Scientist: The target is a polymer-forming cytoskeletal protein from Gammaproteobacteria, and the site is a pair of strands and the loop between them. The binder is an 84-residue minibinder.

Target: MFGKSKKKFRSPRITTVIGSGTEIKGDITFSNGLHVDGVIRGDVLSDPQDPSATLTLSELGTIDGNVRVGNVMLNGTVVGDVIAGNRVELAPKARITGTLTYAMLEMAMGAEVNGKLIHASEQDPPQLPYDGKPQQEETVVSDGEKVITPEG

Starting binder: SIEYNITVSRVEDPENGNVPPASEDVRVMFRVIVSDPETGEILEIDLAIRDNDEVSEFAIVTLEEAKEILRKHGILLTITPTVQ

Modelled complex:
Amino acid sequence: MFGKSKKKFRSPRITTVIGSGTEIKGDITFSNGLHVDGVIRGDVLSDPQDPSATLTLSELGTIDGNVRVGNVMLNGTVVGDVIAGNRVELAPKARITGTLTYAMLEMAMGAEVNGKLIHASEQDPPQLPYDGKPQQEETVVSDGEKVITPEG
Amino acid sequence: SIEYNITVSRVEDPENGNVPPASEDVRVMFRVIVSDPETGEILEIDLAIRDNDEVSEFAIVTLEEAKEILRKHGILLTITPTVQ
């Protein structure tokens, strides 16, 4: 089925910049917007209380570690897994090696992923149609051909 | 499980000029990728194309159909198995 719609691009509000020539060793937790032109060797995690947080990674930037951020706009290199609960935008120089988990993914011409693309339709934390009963052996129901691979 | 090299690029050799190359503003959208749970093989893709503020949706299509649709829009989608 063919359809057209207009979607307005939203500009992230950047509150933190890591400049080129800077290398950070260790994990980063941020809220609002983080822009990276340098090197991060560690995990990049958004504040759990800010699901709209946005990471932007320029063509100068490299992240060697895992990324868990609701919205990512990548034009540089990530070696590690990217878990984005809302939106992933890969610009022409984006190079992702690892598993990319996303709800909506846009790839510009030139972008490259080496690994897996996993759709995560569930943005909410582990939801549980929990009817108030004490914990019990969980009945796991596969709804057919699931493409989402849970982390073991 | 199968891993892939996945790239999106502009078609550089439009045969006989019947398909203009996609503009640099075009984005390929993937909303769902259905894979074989035993092999990891990509089977179907929920495909759309965004050109600036306009989105053209093509519903869930097979991987080969996705490649054909994109090629008709001047876009080359390459999905190649890699070593795990």
């Amino acid at each position: 089925m063919f359809g057209k719609s207009k979607k307005k691009f939203r500009s992230p509000r950047i509150t933190t910049v890591i400049g080129s020539g800077t290398e950070i060793k260790g994990d980063i937790t941020f809220s609002n917007g983080l822009h990276v032109d340098g090197v991060i060797r560690g995990d990049v995690l958004s504040d759990p209380q800010d699901p709209s947080a946005t990471l932007t990674l320029s063509e100068l930037g490299t992240i060697d570690g895992n990324v868990r951020v609701g919205n990512v706009m990548l034009n540089g290199t990530v070696v590690g897994d990217v878990i984005a609960g809302n939106r992933v935008e890969l610009a022409p120089k984006a190079r992702i090696t690892g598993t990319l988990t996303y709800a909506m993914l846009e790839m510009a011409m030139g972008a490259e992923v080496n690994g897996k693309l996993i759709h995560a339709s569930e943005q909410d934390p582990p939801q549980l149609p929990y009817d108030g009963k004490p914990q019990q052996e969980e009945t796991v129901v596969s709804d057919g051909e699931k493409v989402i691979t849970p982390e073991g | 499980s199968i891993e892939y090299n996945i790239t999106v690029s502009r078609v550089e050799d439009p045969e006989n000029g019947n398909v203009p190359p996609a503009s640099e503003d075009v984005r390929v959208m993937f909303r769902v990728i259905v894979s074989d749970p035993e092999t990891g093989e990509i089977l179907e893709i929920d495909l759309a194309i965004r050109d600036n503020d306009e989105v053209s949706e093509f519903a869930i299509v097979t991987l080969e159909e996705a490649k054909e649709i994109l090629r008709k829009h001047g876009i080359l989608l390459t999905i190649t198995p890699t070593v795990q």

Colleague: Binder strand 1 pairs with target V113 and G115, and strand 2 with target L105 and M107. Nothing here is measured: all structures and effects on binding are model predictions.

Scientist: What does N5Q+P37L do to the binder?

Colleague: It ranks far worse than the start. Q5 keeps the hydrogen bonds from strand 1 to target E112 and N114, and loop position 37 stays off the target. The pose shifts, however, and binder S1 loses its bond to target K116. Either mutation could be responsible.

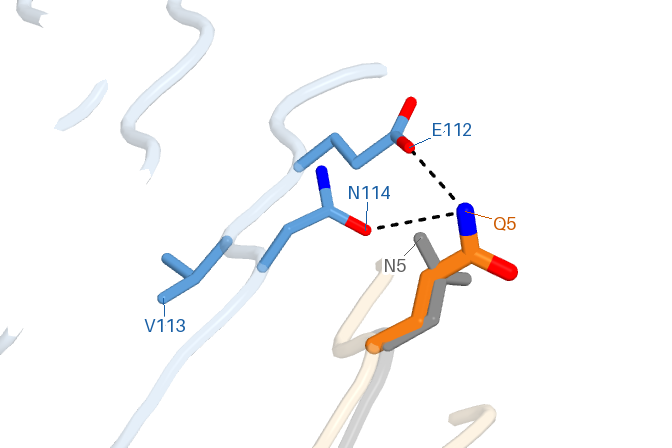
N5Q beside target E112, V113 and N114, with the old side chain gray, the new one orange and target residues blue. Only one of the repeated predictions is pictured each time, with dashes for its possible hydrogen bonds; some don't hold up in repeat predictions, and the text doesn't count them.

Scientist: And T7W+I33M?

Colleague: That is predicted to be very damaging, and the model cannot place the binder reliably. T7 lies against target E112, while I33 in strand 2 has no lasting contact. Tryptophan may be too bulky, though the methionine could also matter.

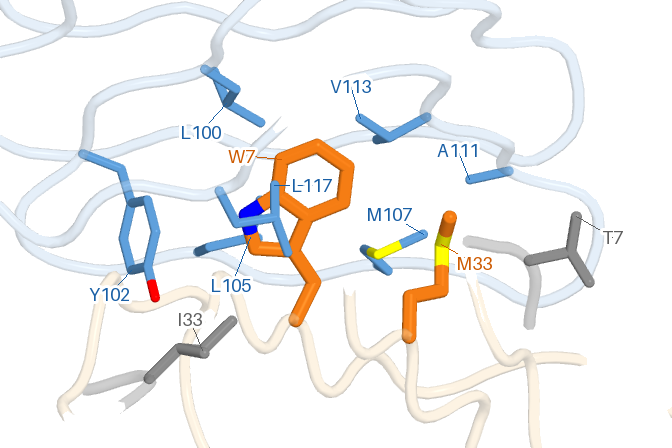
T7W+I33M laid onto the earlier pose, near target Y102, L105, M107 and V113.

Scientist: What about S9P+V32E?

Colleague: The modelled interface improves greatly, and this becomes the parent. In strand 2, V32 only grazes target H119, whereas E32 rests against it, and binder R31 gains a backbone hydrogen bond to target Y102. Proline may stiffen its loop, although binder V8 loses contacts with target A108, M109 and G110. Better anchoring of strand 2 plausibly outweighs that.

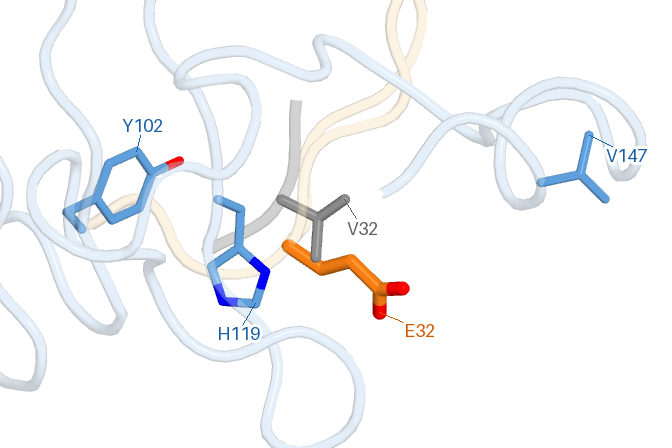
V32E with target Y102, H119 and V147.

Scientist: How does I6L+V8A fare?

Colleague: It scores far below the parent. Strand 1 slides along the target: L6 pairs with target G110 instead of V113, which binder Y4 takes over. A8 lacks the valine's contact with target M107. Beta-branched residues favor strands, so losing them may loosen the register.

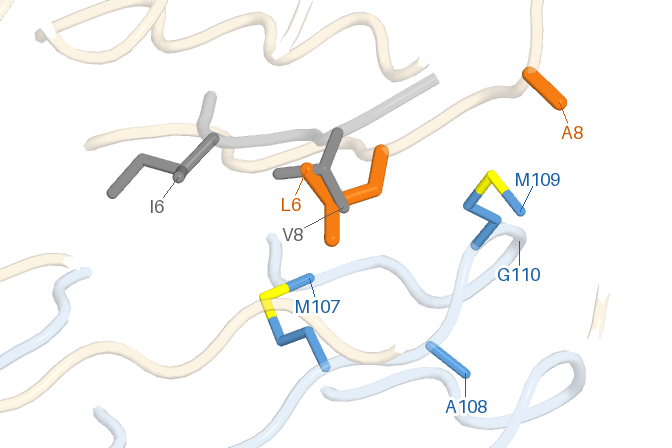
I6L+V8A near target M107 to G110, with the old binder laid onto the new pose.

Scientist: What happens with E32Y+P37N?

Colleague: The modelled interface deteriorates sharply. Tyrosine still meets target H119, and position 37 remains out of contact, but binder R31 loses its bond to target Y102. The ring may displace this end of strand 2, or the loop may need its proline.

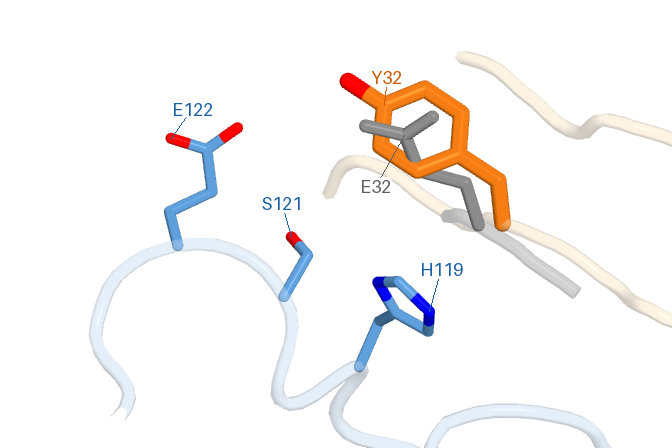
E32Y with target H119, S121 and E122, the old binder laid onto the new pose.

Scientist: And V26T+T78D?

Colleague: That is superior by the score and becomes the parent. Loop residue 26 brushes target M107 and A108 either way, now M109 too, while position 78 in strand 5 stays clear. Both become more polar, but the contacts don't explain the gain.

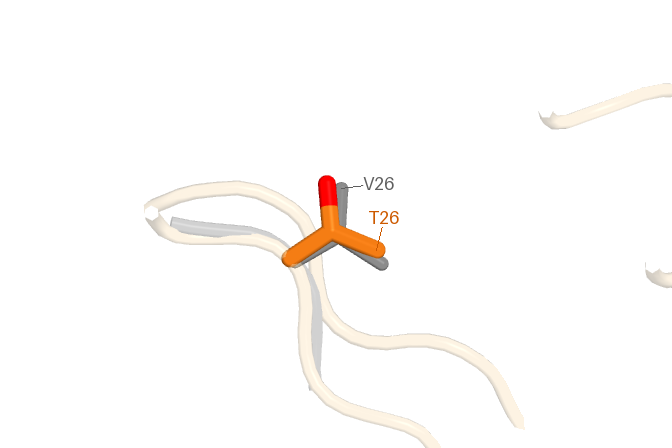
V26T, with no target residue close enough to draw.

Scientist: What does N5D+T82A give?

Colleague: A variant that ranks far worse. D5 keeps the hydrogen bond to target N114 but loses the one to E112, probably because aspartate lacks the amide donor and repels glutamate. A82 also gives up a faint contact with N114.

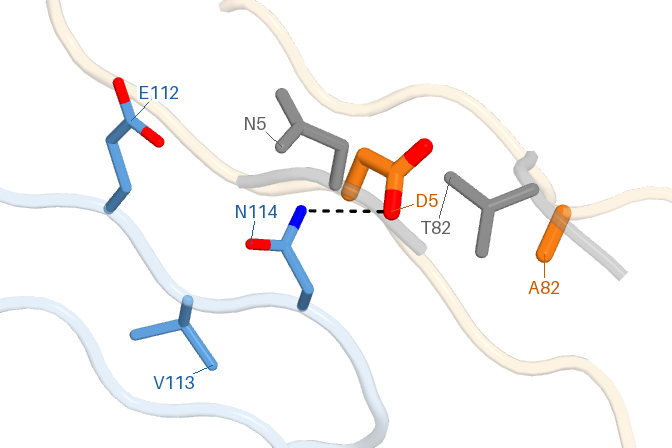
N5D+T82A with target E112, V113 and N114.

Scientist: How about I6M+R31F?

Colleague: It is far inferior by the score. In the parent, I6 lies against target M107 and L117, and R31 bonds to Y102. Here the binder relocates, with M6 pairing with target D27 and T29, and F31 with V17 and G19. Altering both strands apparently makes another edge competitive.

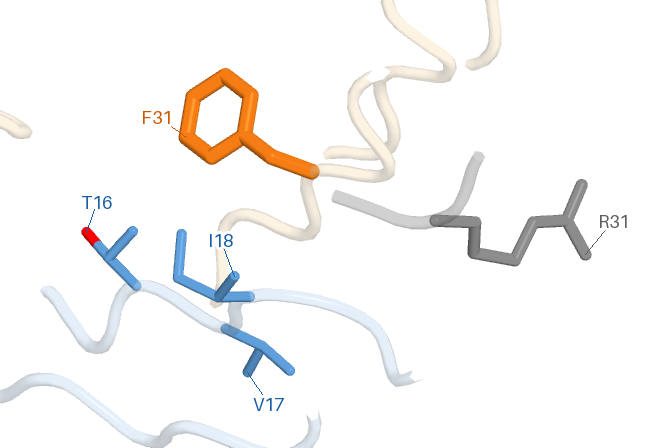
R31F with target T16, V17 and I18, the old binder laid onto the new pose.

Scientist: And F30I+R31N?

Colleague: This scores far below the parent. The F30 ring spans target Y102, L105 and M107, while isoleucine reaches only L105. N31 keeps the backbone bond to Y102 but loses target M104, as does binder M29. The shorter side chains seem to leave this hydrophobic surface underfilled.

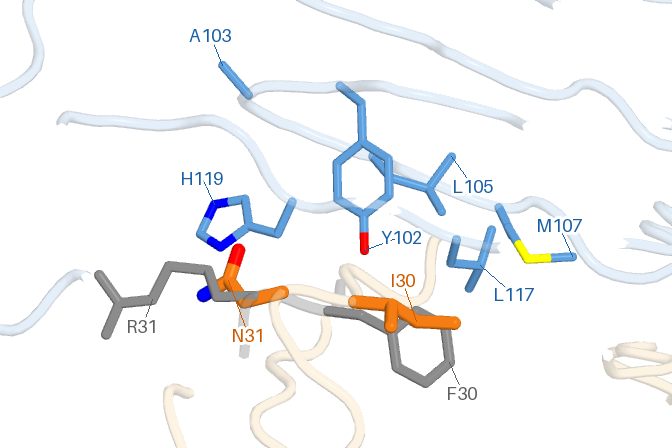
F30I+R31N near target Y102, L105 and M107, the old binder laid onto the new pose.

Scientist: What comes of R27L+T82A?

Colleague: It is predicted to be highly damaging, with no dependable placement of the binder. R27 in strand 2 lies against target A108 near acidic E106, where a positive charge plausibly suits better than leucine. But T82A appears in another poor variant, so it may share the blame.

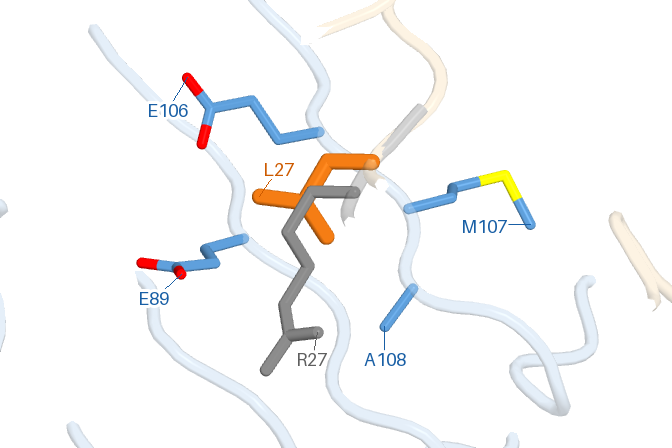
R27L near target E89, E106, M107 and A108.

Scientist: And A22M+F30Y?

Colleague: It ranks far worse, again without a trustworthy pose. Loop residue A22 sits against target M109, where methionine may crowd it. Tyrosine would bring a hydroxyl into F30's largely nonpolar surroundings. Either could disrupt the fit.

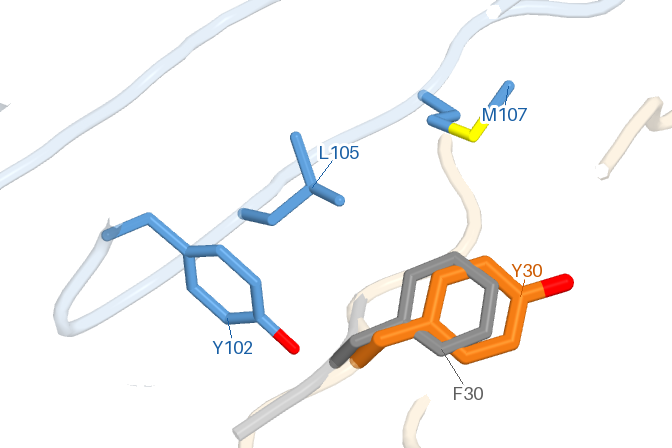
F30Y laid onto the earlier pose, with target Y102, L105 and M107.

Scientist: What about E32V+V34K?

Colleague: The modelled interface deteriorates badly. V32 contacts target H119 and I148 and forms a backbone bond to H119, while K34, further along strand 2, skims target K146. Yet binder R31 loses its bond to Y102, as it does with tyrosine at 32.

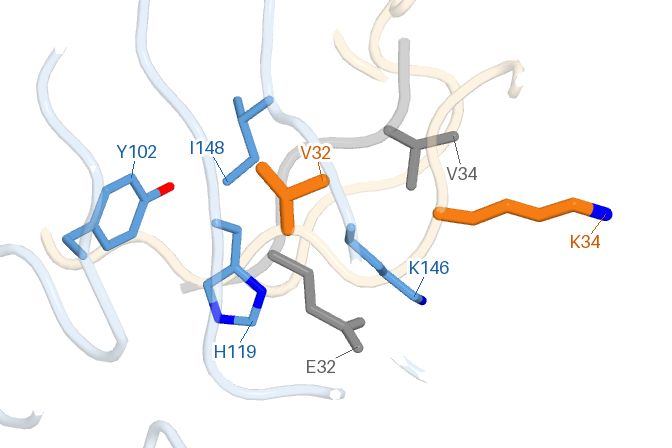
E32V+V34K with target Y102, H119, K146 and I148.

Scientist: And V34K+I60K?

Colleague: That is predicted to be advantageous and becomes the parent. Neither position, in strands 2 and 4, holds the target before or after, though binder R27 gains contact with target E106. The lysines may help indirectly by offsetting the binder's negative charge. This also points to E32V as the likelier problem in the previous variant.

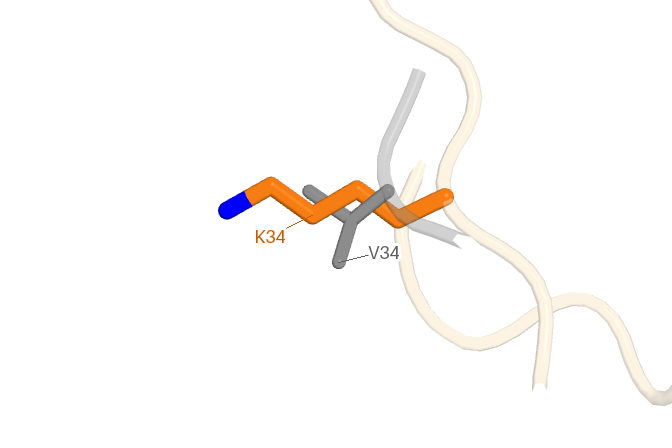
V34K, with no target residue near enough to show.

Scientist: What does E24K+N52E do?

Colleague: It scores level with the parent, which stays. Both are loop positions: 24 only grazes target M109 with either charge, and 52 makes no lasting contact.

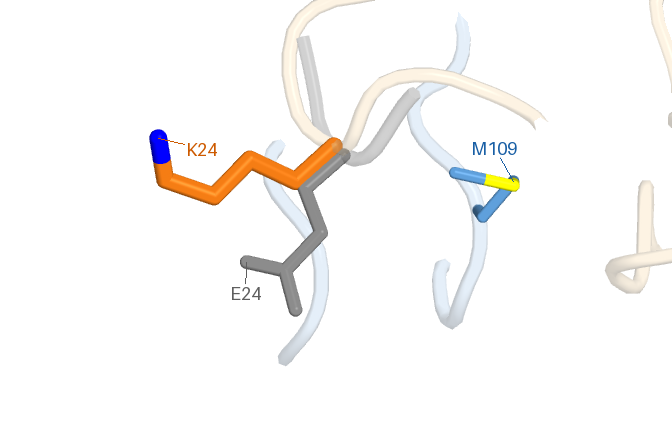
E24K beside target M109.

Scientist: How does N5Y+R50L compare?

Colleague: It is far inferior by the score. Y5 bonds to target E112 but no longer to N114. In strand 3, L50 still touches target E106 but cannot form arginine's salt bridge. New contacts from binder E3 and T7 apparently don't compensate.

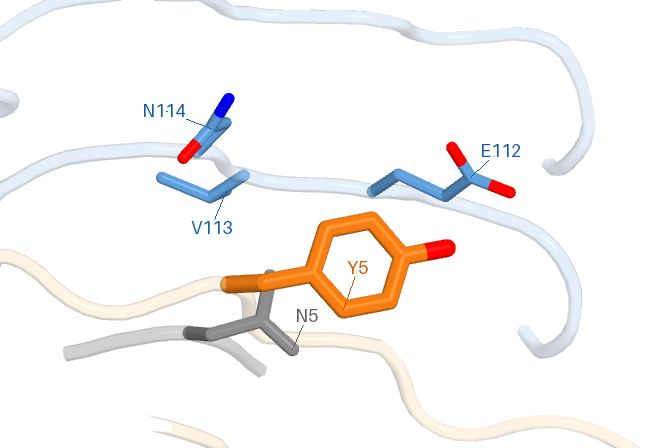
N5Y with target E112, V113 and N114.

Scientist: And I6N+T7Y?

Colleague: It ranks far worse. Polar N6 abandons target M107 and L117, and the pose shifts so that Y7 takes over the pairing with V113. Binder Y4 loses its bond to target G115. This again suggests that I6 sets the register.

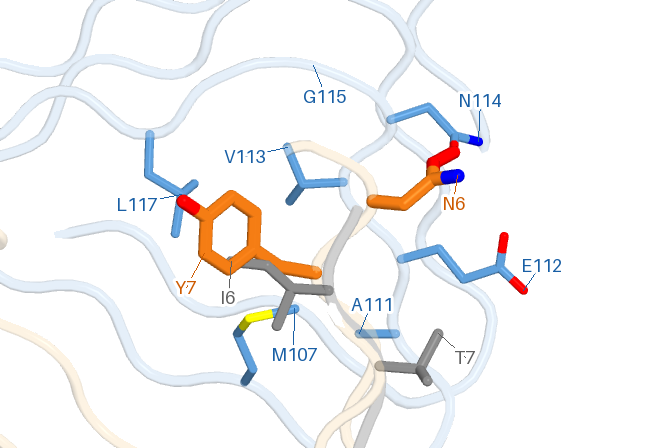
I6N+T7Y with target M107, V113, G115 and L117.

Scientist: What about E32N+F58M?

Colleague: It is predicted to be tolerated, without displacing the parent. N32 still rests against target H119, so a negative charge seems unnecessary there. In its loop, M58 makes less contact with target M104 than phenylalanine does, at no evident net cost.

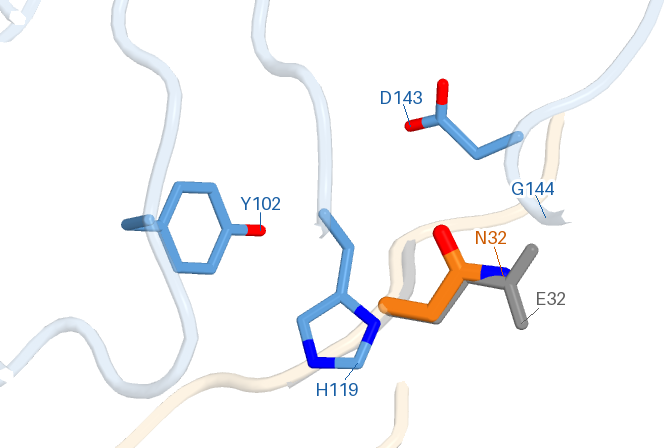
E32N near target Y102 and H119, the old binder laid onto the new pose.

Scientist: And I2V+M29W?

Colleague: It ranks about the same, so the parent stays. Position 2 hardly reaches target K116 either way. W29 keeps methionine's contacts with target M104 and E106 and adds a hydrogen bond to E106, while binder R27 gains a salt bridge there. Extra contacts need not mean a better design.

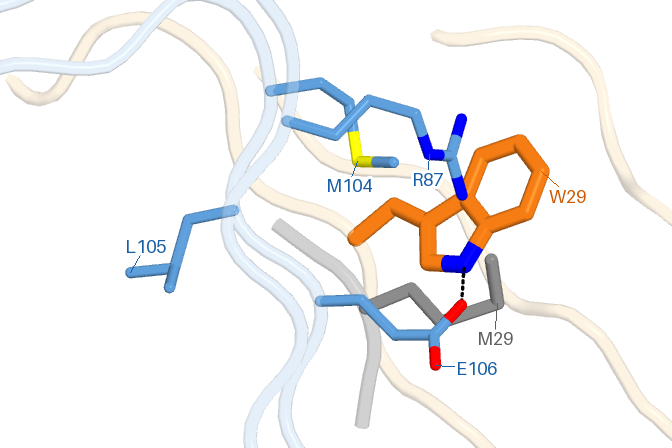
M29W with target R87, M104, L105 and E106.

Scientist: What does R10S+A22K do?

Colleague: It scores below the parent. Both loop residues normally lie against target M109; short S10 scarcely reaches it, and K22 loses it. Binder V8 regains contacts with target A108 to G110, which may soften the loss.

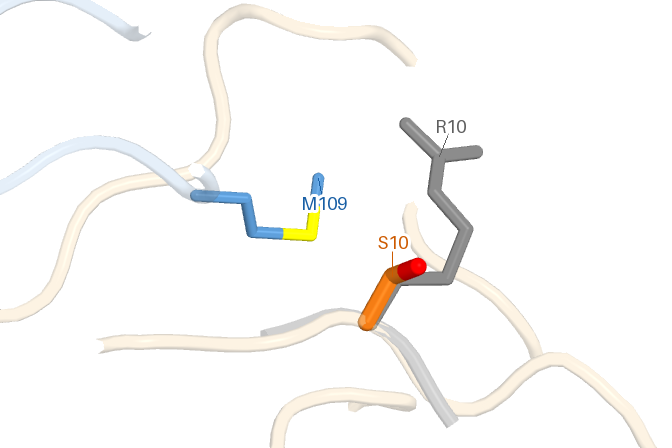
R10S beside target M109, the old binder laid onto the new pose.

Scientist: Which design is best overall?

Colleague: The one carrying S9P+V32E, V26T+T78D and V34K+I60K. It ranks far better than the start, with a confidently predicted interface.

Final binder: SIEYNITVPRVEDPENGNVPPASEDTRVMFREIKSDPETGEILEIDLAIRDNDEVSEFAKVTLEEAKEILRKHGILLDITPTVQ

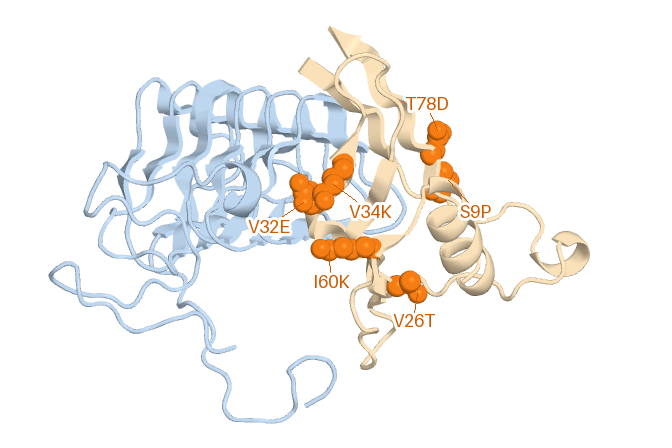
The final complex, target pale blue and binder pale orange, with side chains that differ from the start as orange spheres.

Scientist: So what does this target want from a binder?

Colleague: The predictions favor backbone pairing on both sides: binder Y4 and I6 with target G115 and V113, and binder V28, F30 and R31 with target M107, L105 and Y102. They favor isoleucine at 6 and phenylalanine at 30 against the hydrophobic surface around target M107, and asparagine at 5 bridging E112 and N114. Binder R27 and R50 suit target E106, R10 and a small residue at 22 suit M109, and glutamate or asparagine at 32 suits H119.

Mutations come in pairs, so individual roles remain inferences. Still, the predictions argue against bulky aromatics at 7, tyrosine or valine at 32, stripping the arginines near target E106, and anything that moves strand 1 out of register.